# A nanobody against a Borreliaceae integrase family protein

The surface our nanobody covers is a patchwork of helices, strands and loops on an integrase family protein from Borreliaceae. It mixes charged side chains with tyrosines and a proline.

Here is the target: MKSTKKPTNKYQHKLIVLISTLNYMNLNLEQYTQSDILYYFNNNMKRNGQKPVKLKTLQSYLYKLKKEFKITINYHRHLGVNMGTEIYYELKYPKKECYSIINKLFRDKKANRHKNRVNEYLKKNL

And here is the starting nanobody: QVQLVETGGGLVQPGGSLRLSCTASGFTLSSYRTTWYRQAPGKQRELVAVITSRGDFTNYTDSVRGRFTISRDNTKNMVYLQMNSLKPEDTAVYYCNVKDDDSWGQGTQVTVSS

All structures and binding effects that follow are computed, so treat them as plausible estimates that no experiment has checked. Numbering is sequential along each chain, with no antibody scheme applied.

At the outset, the nanobody's framework lies against the target's Lys92, Tyr93 and Pro94. CDR1 meets Asn26 and Glu90, CDR2 reaches Glu30, Tyr75 and Arg77, and CDR3 faces Lys95 and Lys96. Every mutation is in the nanobody, and each variant is built on and compared with the current lead, the best design so far.

Variant 1. Gly55Gln, in CDR2, is predicted to boost binding and becomes the current lead. Neither residue holds a steady contact with the target. Nearby, however, the binder's Thr52 and Ser53 gain hydrogen bonds to the target's Glu30, while its Leu47 leaves Glu90. Replacing a flexible glycine may settle the loop into a useful shape.

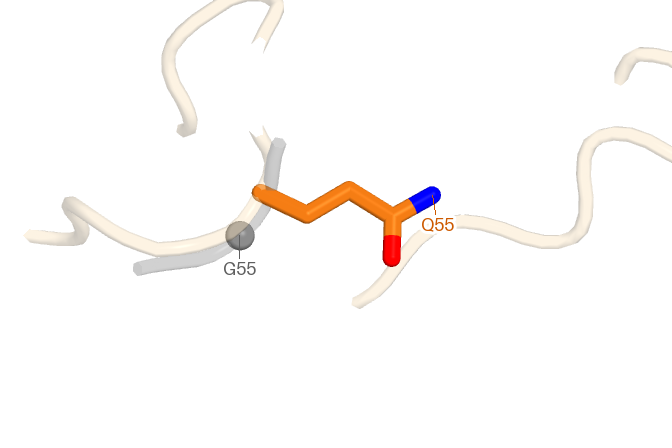
Gly55Gln, with no target residue near enough to draw; close-ups show the old side chain in gray, the new in orange and target residues in blue. Here and below, any dashes link polar atoms that lie close in one sampled model; the text goes by what most predictions agree on, which may be fewer bonds.

Variant 2. Lys99Gly, in CDR3, is predicted to be tolerated, with no clear gain, so the lead stands. Both residues only graze the target's Leu27. The binder's Asp101 takes over from Asp100 against the target's Pro94 and Lys95 and also bonds to the backbone of Lys96, apparently an even trade.

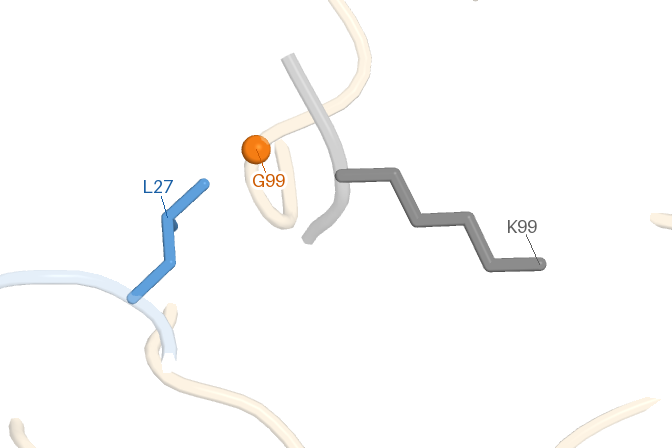
Lys99Gly beside the target's Leu27.

Variant 3. With Arg33Pro, in CDR1, predicted affinity falls sharply, and we discard it. The arginine rests on the target's Asn26 and forms a salt bridge with Glu90. Proline offers neither reach nor charge and may distort the backbone. This variant cannot be placed reliably on the target, so its contacts are unknown.

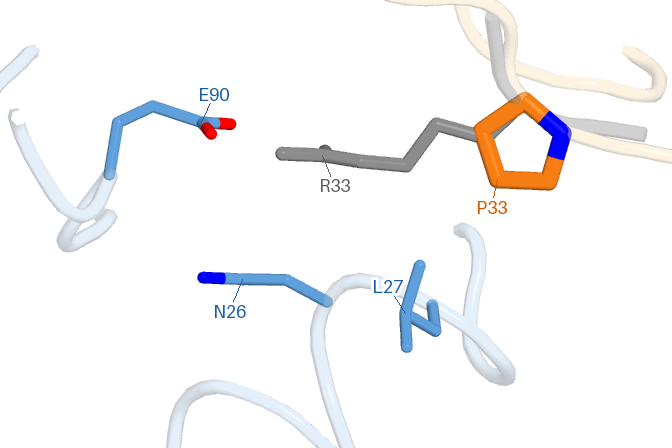
Arg33Pro laid onto the earlier pose, with the target's Asn26, Leu27 and Glu90.

Variant 4. Ser53Asp, in CDR2, is predicted to be severely damaging and is dropped. The serine hydrogen-bonds to the target's Glu30 through both backbone and side chain. Aspartate instead brings a negative charge close to that glutamate, so repulsion probably compounds the loss of those bonds.

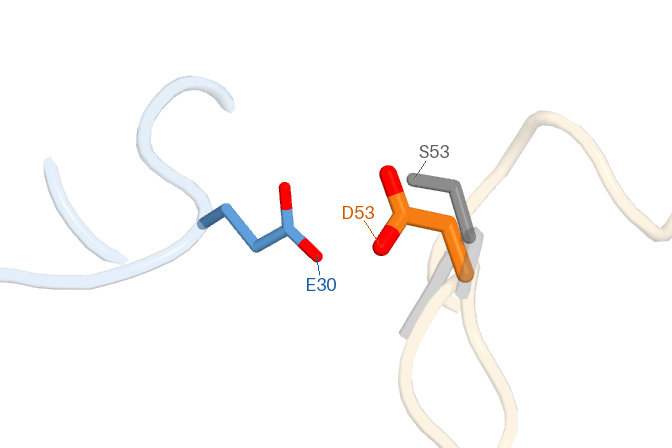
Ser53Asp next to the target's Glu30.

Variant 5. Asp101Ser, in CDR3, is predicted to weaken binding, and we leave it behind. Neither side chain steadily touches the target, but the binder's Asp100 shifts from Pro94 and the Lys95 backbone toward the target's Asn23 and Leu27. The cost may come from that rearrangement, or from removing negative charge near the target's lysines.

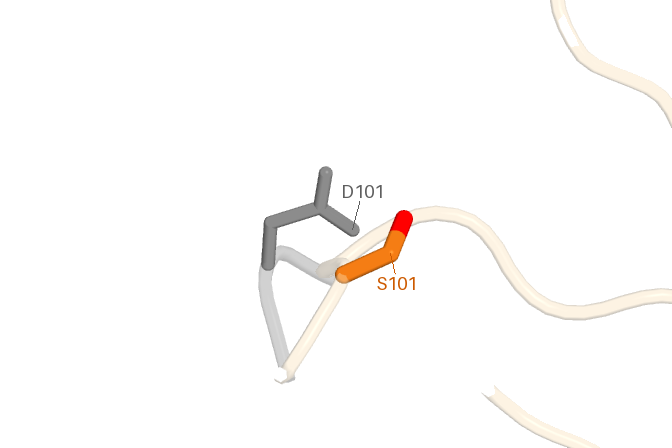
Asp101Ser, with no target residue close enough to show.

Variant 6. Asn59Ile, in CDR2, is predicted to strengthen binding and joins the lead. Both residues lie against the target's Tyr75, but a branched hydrocarbon plausibly suits that aromatic ring better than a polar amide does. In the framework, Gln44 also picks up the target's Glu97, and Leu47 returns to Glu90.

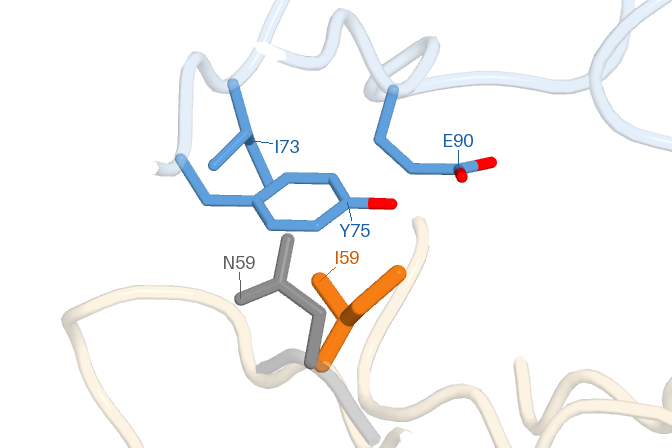
Asn59Ile with the target's Ile73, Tyr75 and Glu90.

Variant 7. Phe57Tyr, in CDR2, leaves predicted affinity about level, and the lead is unchanged. Phenylalanine leans on the target's Arg77. Tyrosine keeps that contact, adds Tyr75 and hydrogen-bonds to the His76 backbone. Meanwhile, a backbone bond to the target's Glu30 passes from the binder's Ser53 to Gln55. Extra contacts, you see, need not add up to a gain.

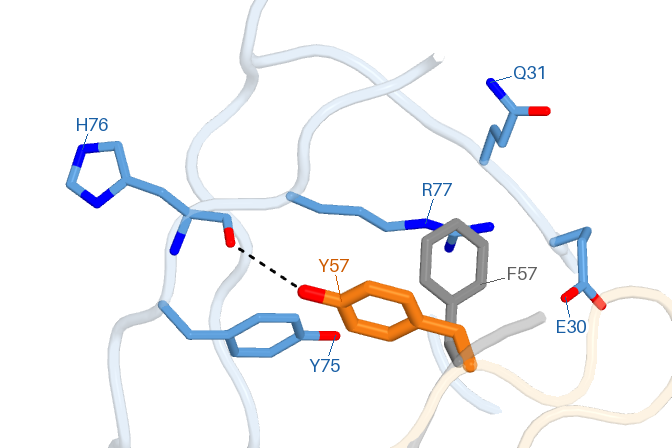
Phe57Tyr among the target's Glu30, Gln31, Tyr75, His76 and Arg77.

Variant 8. Phe57Tyr/Thr58Lys/Lys99Gly is predicted to be advantageous, and all three mutations enter the lead. Tyr57 again adds the target's Tyr75 and His76 to its Arg77 contact. Lys58, like the threonine before it, has no steady partner, and Gly99 just brushes the target's Leu27. The binder's Arg54 and Gln55 now bond to Glu30 through their backbones, while Ser53 stops doing so. Two of these mutations looked neutral singly, but Thr58Lys is untested alone, so we cannot separate its effect from that of the combination.

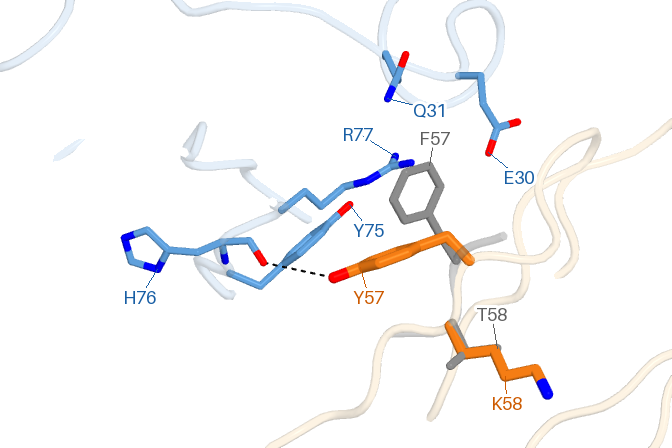
The Phe57Tyr/Thr58Lys portion of the variant, with the target's Glu30, Gln31, Tyr75, His76 and Arg77.

Variant 9. Ile59Phe is predicted to diminish binding, so isoleucine stays. The phenylalanine meets the target's Ile73, Lys92 and Tyr93 in place of Tyr75. The binder's Arg33 loses its bond to the Asn26 backbone, and Gln55 loses contacts with Glu30 and Arg77. The ring seems too bulky to fit without shifting the nanobody.

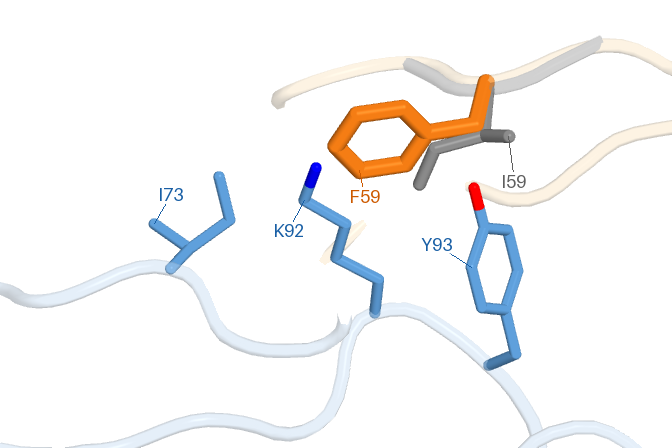
Ile59Phe, with the old binder laid onto the new pose, near the target's Ile73, Lys92 and Tyr93.

Variant 10. On reverting with Gln55Gly, predicted affinity falls, so we keep glutamine. In the current lead it lies against the target's Glu30 and Gln31 and hydrogen-bonds to Glu30 and Arg77. Glycine holds none of these contacts, and the binder's Thr52 and Arg54 also lose their bonds to Glu30. Again, position 55 appears to organize its neighbors.

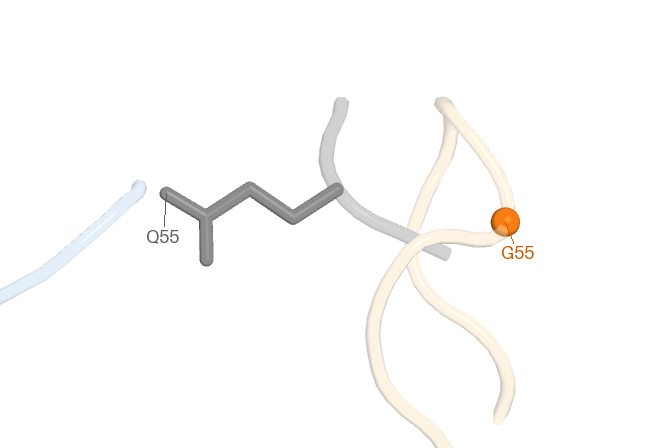
Gln55Gly, with the old binder laid onto the new pose and no target residue within drawing range.

Variant 11. The reversion Ile59Asn is predicted to weaken binding greatly and is set aside. Asparagine still touches the target's Tyr75, yet the binder's Arg54 and Gln55 lose their backbone bonds to Glu30. A snug hydrophobic contact here may help hold the rest of CDR2 in position.

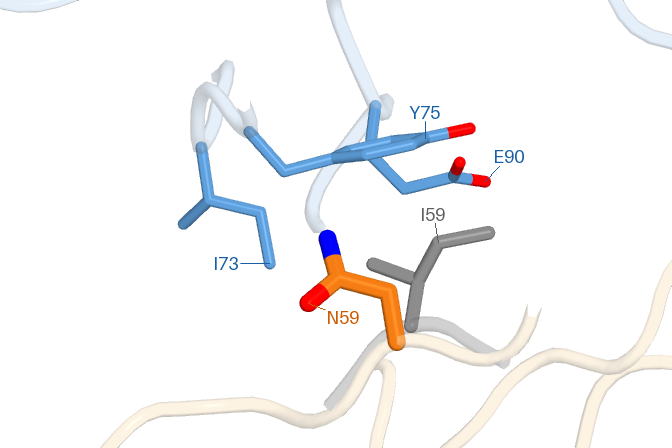
Ile59Asn with the target's Ile73, Tyr75 and Glu90.

Variant 12. Val50Tyr, in CDR2, is predicted to diminish binding steeply, and valine remains. Valine hardly reaches the target's Glu90, whereas tyrosine presses against and hydrogen-bonds to both Tyr75 and Glu90. The binder's Gln55 loses some contact with Glu30, but the contacts alone do not explain so large a drop. Crowding near the Arg33 salt bridge is one possibility.

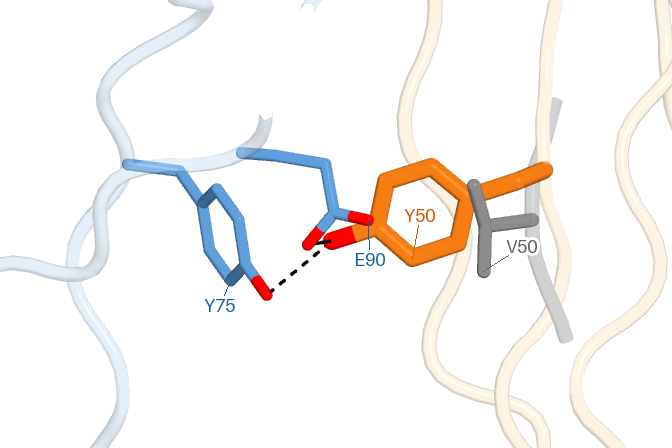
Val50Tyr with the target's Tyr75 and Glu90.

Variant 13. Gln55Arg is predicted to be tolerated, though it does not displace the lead. Arginine keeps the backbone bond to the target's Glu30 and the contact with Gln31, but lacks the bond to Arg77. Other CDR2 residues gain contacts with Glu30, while Tyr57 leaves the target's Tyr75 and Arg33 loses its bond to Asn26. Gains and losses seem to cancel.

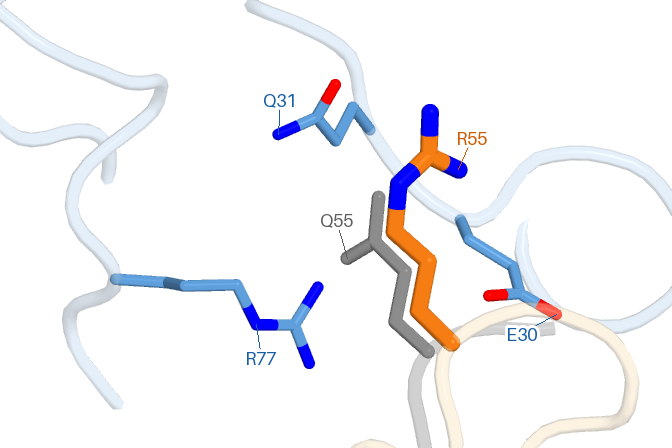
Gln55Arg near the target's Glu30, Gln31 and Arg77.

Variant 14. Asp56Phe, in CDR2, is predicted to be damaging and is not kept. Aspartate only skims the target's Glu30, and phenylalanine finds no lasting partner. The binder's Ser53 regains a bond to Glu30, but Tyr57 slips off Tyr75. Aspartate may help shape the loop, though the contacts leave the cause uncertain.

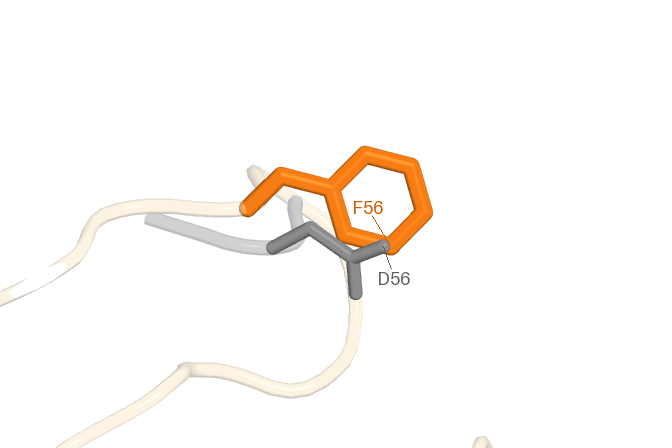
Asp56Phe, with no target residue near enough to appear.

Variant 15. Arg33Asn makes predicted affinity fall a long way, so arginine stays. Asparagine preserves the hydrogen bond to the target's Asn26 backbone but gives up the packing against Asn26 and Leu27 and the salt bridge to Glu90. Together with the proline result, this suggests that arginine's length, charge or both are needed.

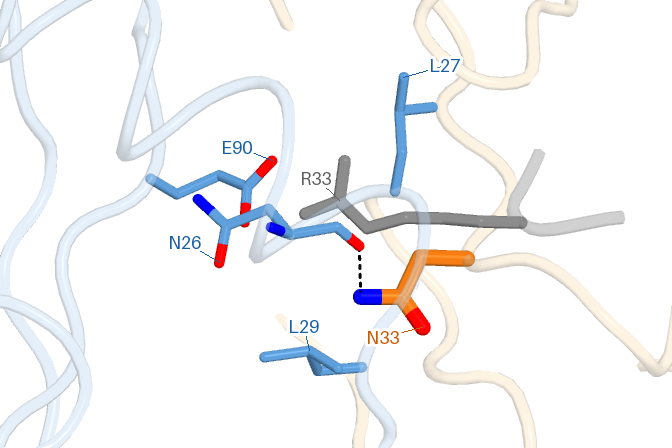
Arg33Asn with the target's Asn26, Leu27, Leu29 and Glu90.

Variant 16. Asp102Asn, in CDR3, is predicted to make little difference to binding, and the lead holds. A salt bridge to the target's Lys96 becomes a hydrogen bond, so a neutral polar partner appears sufficient here.

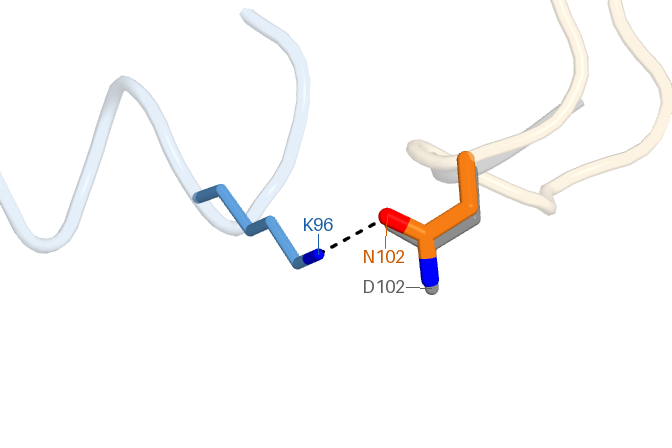
Asp102Asn facing the target's Lys96.

The best design overall is variant 8, carrying Gly55Gln/Phe57Tyr/Thr58Lys/Asn59Ile/Lys99Gly. It is predicted to bind far better than the start, with a confidently modelled interface.

Here is its sequence: QVQLVETGGGLVQPGGSLRLSCTASGFTLSSYRTTWYRQAPGKQRELVAVITSRQDYKIYTDSVRGRFTISRDNTKNMVYLQMNSLKPEDTAVYYCNVGDDDSWGQGTQVTVSS

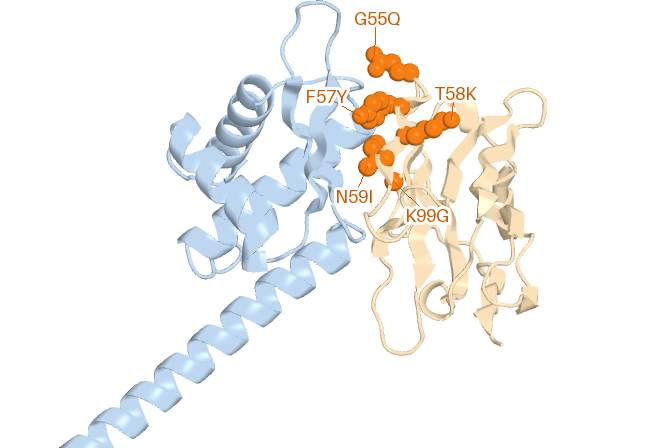
The whole final complex, with the target in pale blue, the binder in pale orange and the side chains that differ from the start as orange spheres.

So what does this target want? The predictions favor a long, positive arginine at binder position 33, spanning the target's Asn26, Leu27 and Glu90. They favor a medium-sized hydrophobic residue at 59, with isoleucine against Tyr75 outdoing both asparagine and phenylalanine. Around the target's Glu30, they favor hydrogen-bond donors from binder positions 52 to 55, with glutamine or arginine at 55. Either phenylalanine or tyrosine serves at 57, against Arg77.

In CDR3, the predictions prefer aspartate to serine at 101, near the target's Lys95 and Lys96, and accept aspartate or asparagine at 102. The binder's Tyr37, Gln44, Arg45, Glu46, Leu47 and Trp104 cover the target from Lys92 to Ile101, although their preferences remain untested. The choices predicted to hurt are proline or asparagine at 33, negative charge at 53, glycine at 55, and bulky rings at 50, 56 or 59.